# Side-chain swaps in an antibody against YbeY

The target is the bacterial endoribonuclease YbeY: MNSETFTITNKTKGALPSVPFAKIKDIAMGKGYSLSLVFIGERRSKKLNGSYRNKNKSTNVLSFTLDKKNGEIFITPAVVKKQTKKFGRNFQNLVAFLFIHGLMHLKGMDHGSTMERAEQKLRKQFGI

The starting antibody Fv, with its heavy chain (HC) and light chain (LC) each numbered sequentially: VH: QVQLVQSGAEVKKPGSSVKVSCKASGGTFIISSISWVRQAPGQGLEYLGYILLLLDKTRYNQKFKGRVTITADKSTSTAYMELSSLRSEDTAVYYCARGELYPGYNDYAAYWGQGTMVTVSS VL: DVVMTQSPLSLPVTLGQPASISCRSSQSLQFLETDSLLYWFQQRPGQSPRRLIYKASNLDSGVPDRFSGSGSGTDFTLKISRVEAEDVGVYYCMQGTSLPFTFGQGTKLEIK

All structures and outcomes here are computed: a score of the predicted interface settles each comparison, with no laboratory measurement.

## Around the target's Phe64

HC Leu55, in CDR-H2, rests against Phe64 and Phe74 on the target's strands. What happens when HC L55V shortens it?

Result: The variant ranks lower than the starting design, which remains the incumbent. It cannot be placed reliably on the target, so its contacts are unknown. Valine may be too short to reach both aromatic rings.

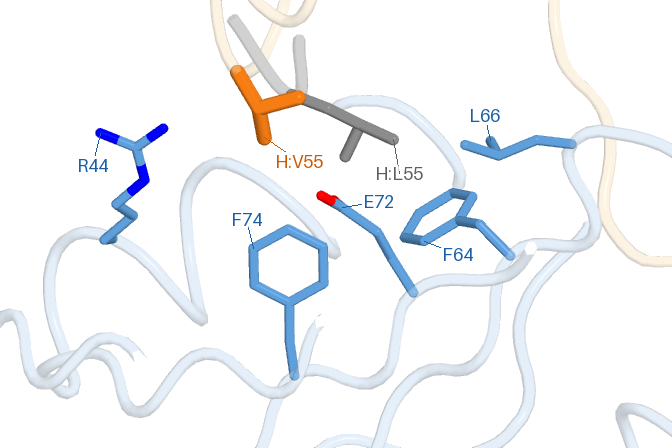
HC L55V is overlaid on the earlier pose, with the old side chain gray, the new one orange, and target residues including Phe64 and Phe74 blue. These views use one predicted model apiece and draw its polar contacts as dashes; some don't hold up in repeat predictions, and the text doesn't count them.

HC Pro103 lies against the target's Tyr52 and Phe64, and LC Leu32 against its Gly108. How does HC P103L with LC L32K fare?

Result: It is predicted to bind worse, and no dependable binding geometry emerges. Losing proline's rigidity or placing a charge beside the target's loop could be responsible, but the swaps cannot be judged separately.

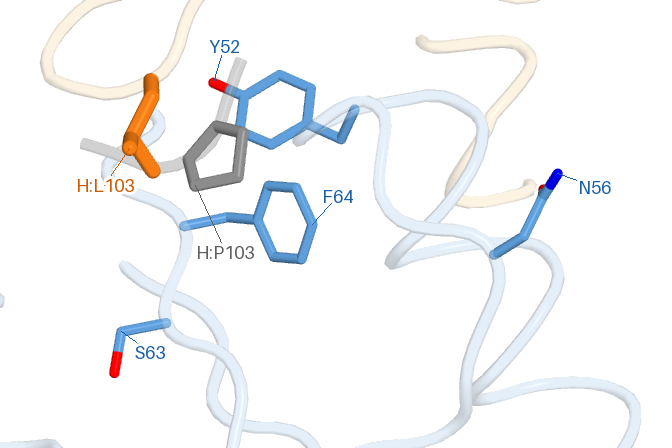
HC P103L is shown with target Tyr52, Asn56, Ser63 and Phe64.

HC L55R replaces the leucine that touches target Phe64 and Phe74 with a long, charged side chain. Does arginine suit this spot?

Result: The variant is inferior by the score and has no trustworthy pose. Burying a charge against phenylalanines is probably costly. Together with the valine result, this suggests that the site needs both reach and hydrophobic character.

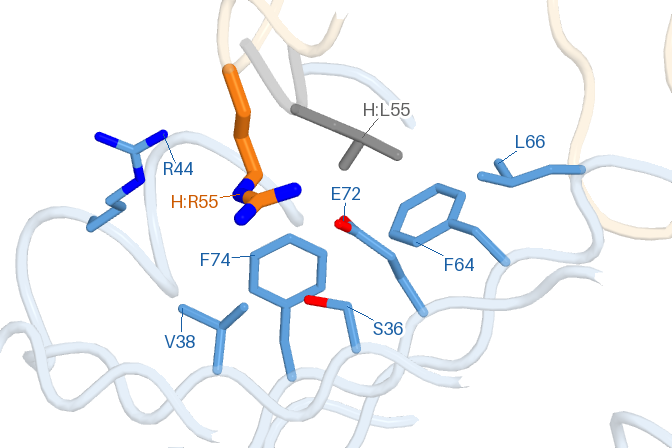
HC L55R is overlaid on the earlier pose near target Arg44, Phe64, Glu72 and Phe74.

HC Tyr102 leans on target Tyr52, and HC Gly104 grazes target Ser63, Phe64 and Thr65. LC Thr97 touches target Lys68, and their backbones share a hydrogen bond. What if HC Y102W/G104N and LC T97Y enlarge all three?

Result: The combination comes out behind in the prediction. Crowding is plausible, but the complex is too uncertain to show which swap matters.

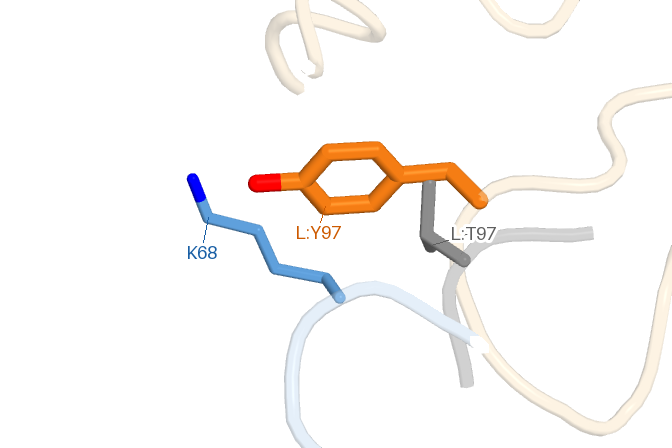
LC T97Y is shown beside target Lys68.

## CDR-H3 and the target's Thr65

HC Asn106 only brushes Thr65 and Leu66 on the target's strand. What does an aromatic ring do here, in HC N106F?

Result: This variant is predicted to bind far better and becomes the incumbent. HC Phe106 packs against both strand residues. Elsewhere, HC Arg59 gains contact with target Asn70, while the HC Leu101 backbone loses its hydrogen bond to target Tyr52. The gain belongs to this lone swap, probably because the ring covers nonpolar surface that the small, polar asparagine left exposed.

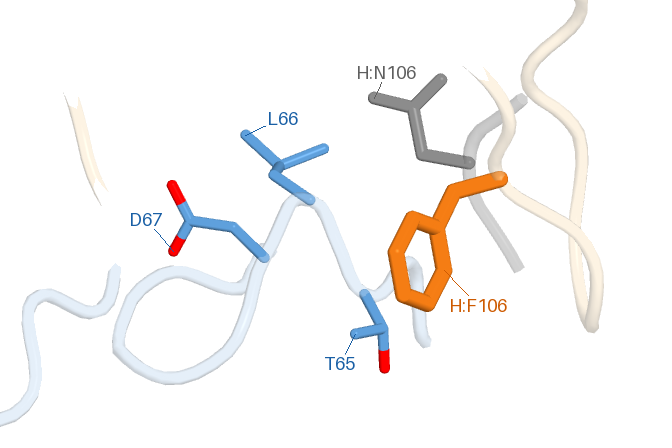
HC N106F is shown with target Thr65, Leu66 and Asp67.

Next door, HC Tyr105 has no consistent contact with the target, while LC Leu32 still rests on target Gly108. How does adding HC Y105M and LC L32N change the ranking?

Result: The variant ranks lower, and neither swap is kept. HC Met105 reaches target Thr65, but LC Asn32 hardly meets Gly108. The HC Gly104 backbone gains hydrogen bonds to target Tyr52 and Thr65, while HC Asp56 loses a salt bridge to target Arg44 and HC Tyr102 leaves Tyr52. These mixed changes do not single out a cause.

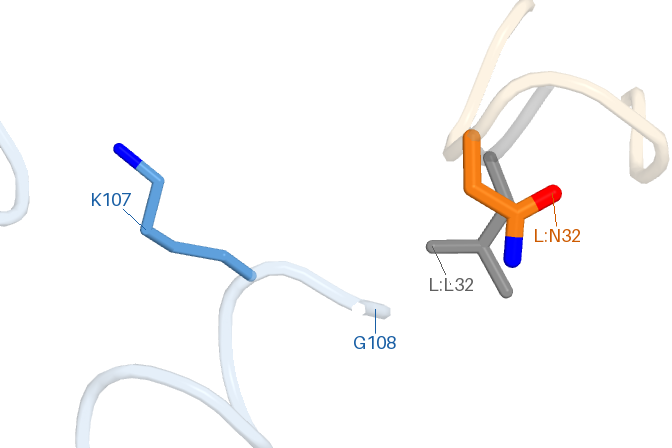
LC L32N is shown near target Lys107 and Gly108.

HC P103N/Y105M replaces the same unengaged tyrosine, along with the proline that sits against target Tyr52 and Phe64. How does this pairing compare with the incumbent?

Result: It comes out ahead in the prediction, and both swaps are carried forward. HC Met105 again meets target Thr65, while HC Asn103 only skims Tyr52. That target tyrosine now contacts HC Leu101 and hydrogen-bonds to the HC Gly104 backbone. HC Ile30 gains contact with target Ser51, although HC Arg59 lets go of target Asn70 and HC Leu101 of Leu66. Asparagine may let the loop settle differently, but neither swap was tested alone.

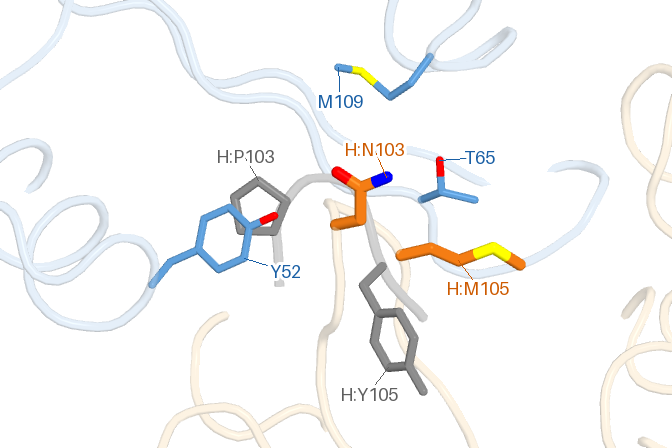
HC P103N/Y105M is shown near target Tyr52, Thr65 and Met109, with the old binder overlaid on the new pose.

## The helix at Ser51 and the surrounding rim

On the target's helix, HC Ile30 touches Ser51, HC Ile31 lightly meets Ser51 and Tyr52, and HC Asn103 skims Tyr52. What follows from HC I30T/I31Y/N103I?

Result: The variant is expected to be a weaker binder. HC Tyr31 hydrogen-bonds to the backbone of target Gly50 and Ser51, and HC Ile103 lies against target Tyr52 and Lys55. However, HC Thr30 makes no lasting contact, and HC Leu101 and Gly104 lose their hold on target Tyr52. The new interactions may be worth less than those they displace.

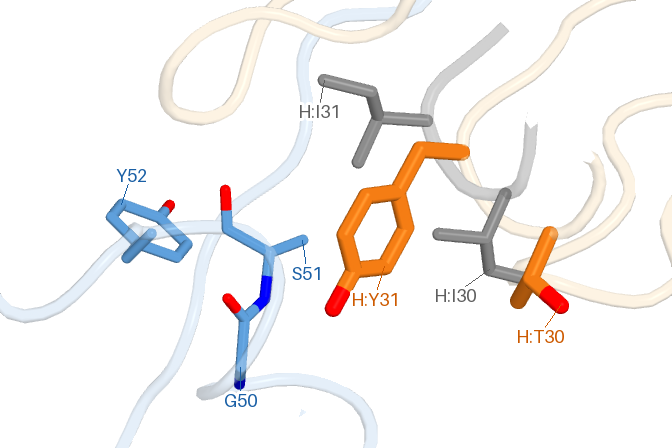
HC I30T/I31Y is shown with target Gly50, Ser51 and Tyr52.

HC Thr28 has no regular partner on the target, and LC Gly96 just reaches target Asp67. Do HC T28N and LC G96W make a difference?

Result: The variant is about level by the score, so the incumbent stays. HC Asn28 grazes target Ser51, which HC Ile30 no longer packs against. LC Trp96 only brushes target Leu66, Asp67 and Lys68, suggesting room for the ring without a snug fit in this setting.

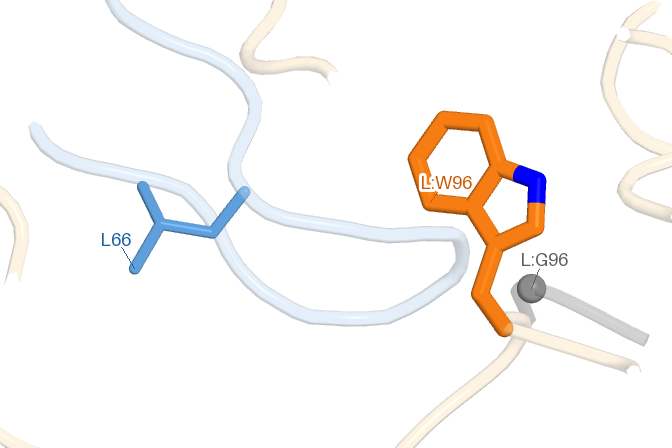
LC G96W is shown beside target Leu66.

## The target's Leu66 strand and nearby loops

HC Leu55 touches target Phe64 and Phe74, the HC Gly104 backbone hydrogen-bonds to target Tyr52 and Thr65, and LC Leu37 scarcely reaches target Lys68. What is the net effect of HC L55M/G104Q with LC L37D?

Result: The variant ranks far lower, even though LC Asp37 forms a salt bridge with target Lys68. HC Met55 trades target Phe74 for Leu66. HC Gln104 keeps the Thr65 bond and gains one to the target's Ser63 backbone, but loses the Tyr52 bond. HC Phe106 also leaves target Phe64, and LC Ser28 loses its bond to Lys68. The new charge pair apparently cannot offset these disruptions, though no single swap can be blamed.

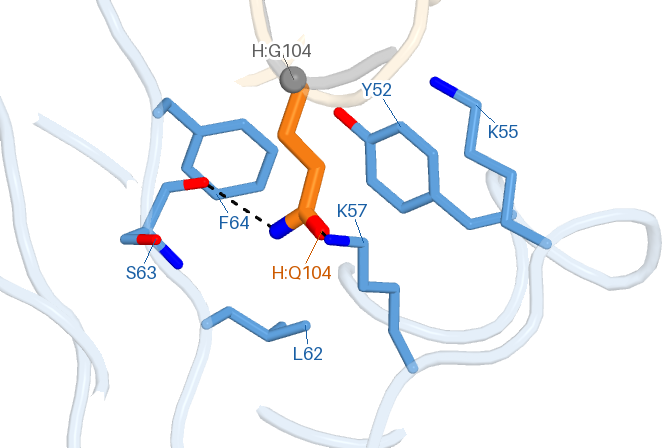
HC G104Q is shown among target residues including Tyr52, Ser63 and Phe64.

HC Leu52 sits against target Leu66, and LC Leu99 makes glancing contact with target Asp67. How does HC L52W with LC L99I compare?

Result: It is predicted to bind far worse, with no reliable placement on the target. Tryptophan may be too bulky beside the strand, although the isoleucine could also contribute.

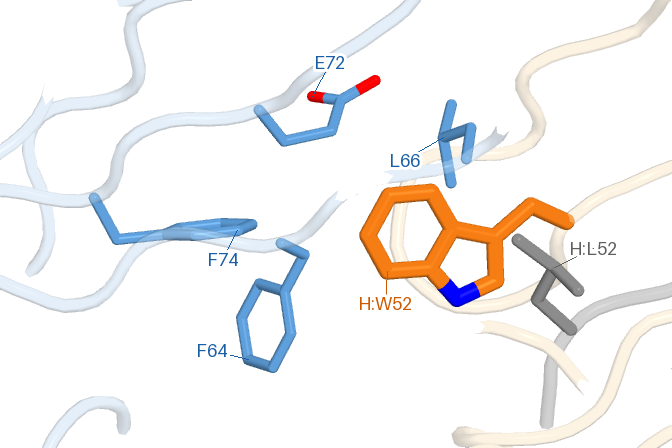
HC L52W is shown with target Phe64, Leu66, Glu72 and Phe74.

In the incumbent, HC Phe106 contacts target Phe64 and pairs its backbone with that of Thr65, while LC Gly96 grazes target Asp67. What happens when HC F106Y and LC G96S each introduce a hydroxyl?

Result: The pair is inferior by the score. HC Tyr106 retains the backbone bond but loses the Phe64 contact. LC Ser96 only skims target Asp67 and Lys68, and LC Leu32 slips off target Lys107. A polar tip on the ring may suit the hydrophobic patch poorly, but its effect is not isolated.

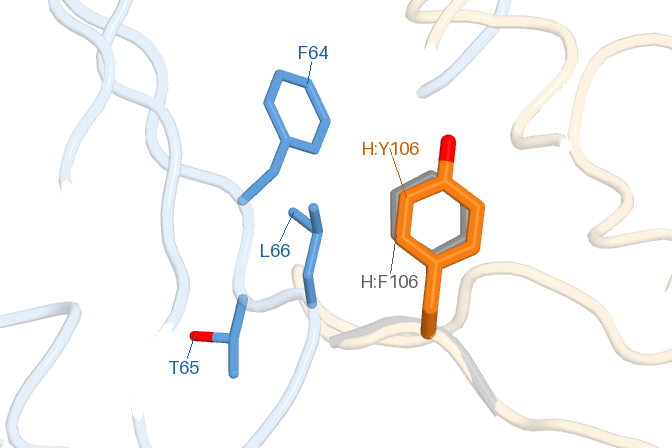
HC F106Y is shown with target Phe64, Thr65 and Leu66.

HC Tyr108 hydrogen-bonds to the backbone of target Leu66. What happens when HC Y108F removes its hydroxyl?

Result: The variant comes out far behind in the prediction. HC Phe108 cannot form that bond and keeps only marginal contact with Leu66. Since nothing else was swapped, the hydroxyl appears to be an important anchor, satisfying a polar backbone group amid nonpolar side chains.

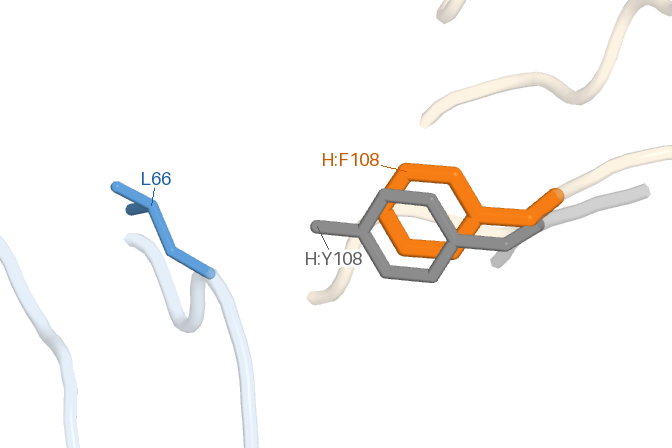
HC Y108F is shown beside target Leu66.

HC Leu52 rests on target Leu66, LC Leu32 lies against target Lys107 and Gly108, and LC Gly96 just reaches target Asp67. How does HC L52A with LC L32N/G96W fare?

Result: The variant is superior by the score and becomes the incumbent. HC Ala52 largely withdraws from target Leu66, and HC Tyr50 takes up contact there. LC Asn32 hydrogen-bonds to the backbone of target Gly108, and LC Trp96 packs against Asp67. HC Leu55 and Arg59 gain contacts with target Glu72 and Asn70 respectively, while HC Phe106 leaves Phe64.

Both LC swaps appeared earlier in variants that did not advance. Alanine may make room for them to settle closer, but the credit belongs to the combination.

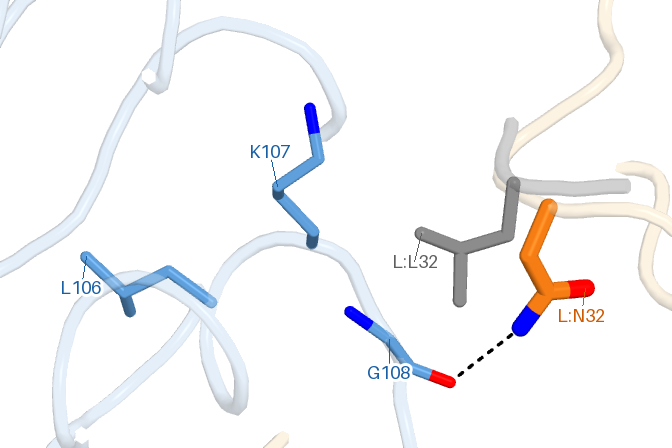
LC L32N is shown with target Leu106, Lys107 and Gly108.

## The whole interface

The best design overall carries HC L52A/P103N/Y105M/N106F and LC L32N/G96W. It ranks far higher than the start, and its interface is predicted with confidence.

Its sequence: VH: QVQLVQSGAEVKKPGSSVKVSCKASGGTFIISSISWVRQAPGQGLEYLGYIALLLDKTRYNQKFKGRVTITADKSTSTAYMELSSLRSEDTAVYYCARGELYNGMFDYAAYWGQGTMVTVSS VL: DVVMTQSPLSLPVTLGQPASISCRSSQSLQFNETDSLLYWFQQRPGQSPRRLIYKASNLDSGVPDRFSGSGSGTDFTLKISRVEAEDVGVYYCMQWTSLPFTFGQGTKLEIK

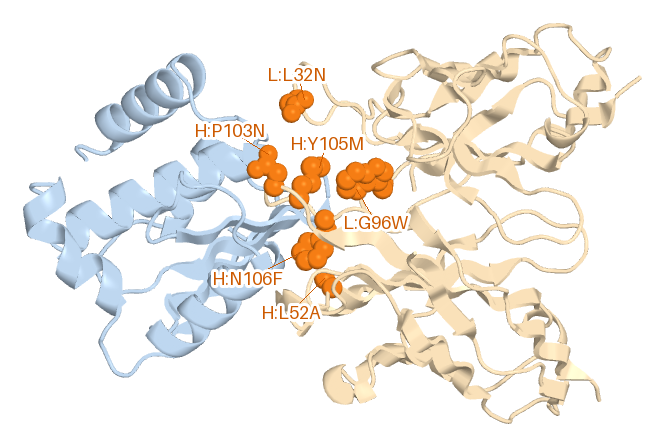
The final complex shows the target in pale blue and the binder in pale orange, with side chains that differ from the start as orange spheres.

The predictions favor a binder that covers the target's hydrophobic patch at Phe64, Leu66 and Phe74. Leucine is the preferred residue among those tried at HC 55, supported by HC Leu54, Leu101 and Tyr50. Phenylalanine at HC 106 gives the clearest individual gain.

They also favor hydrogen bonds along the target's backbone, most clearly from the HC Tyr108 hydroxyl to Leu66. In the best design, the backbones of HC Gly104 and Phe106 pair with target Thr65, while LC Ser28, Gln30 and Thr97 hold target Lys68. HC Lys57 and Arg59 supply positive partners for target Glu72 and Asp67, though neither was varied.

Alanine at HC 52 with LC Asn32 and Trp96 is favored only as a set, as is HC Asn103 with Met105. The predictions argue against shortening or charging HC Leu55 and against removing the HC Tyr108 hydroxyl. Less certainly, because those swaps came with others, they also discourage extra bulk at HC 52 or HC 104 and a polar tip at HC 106.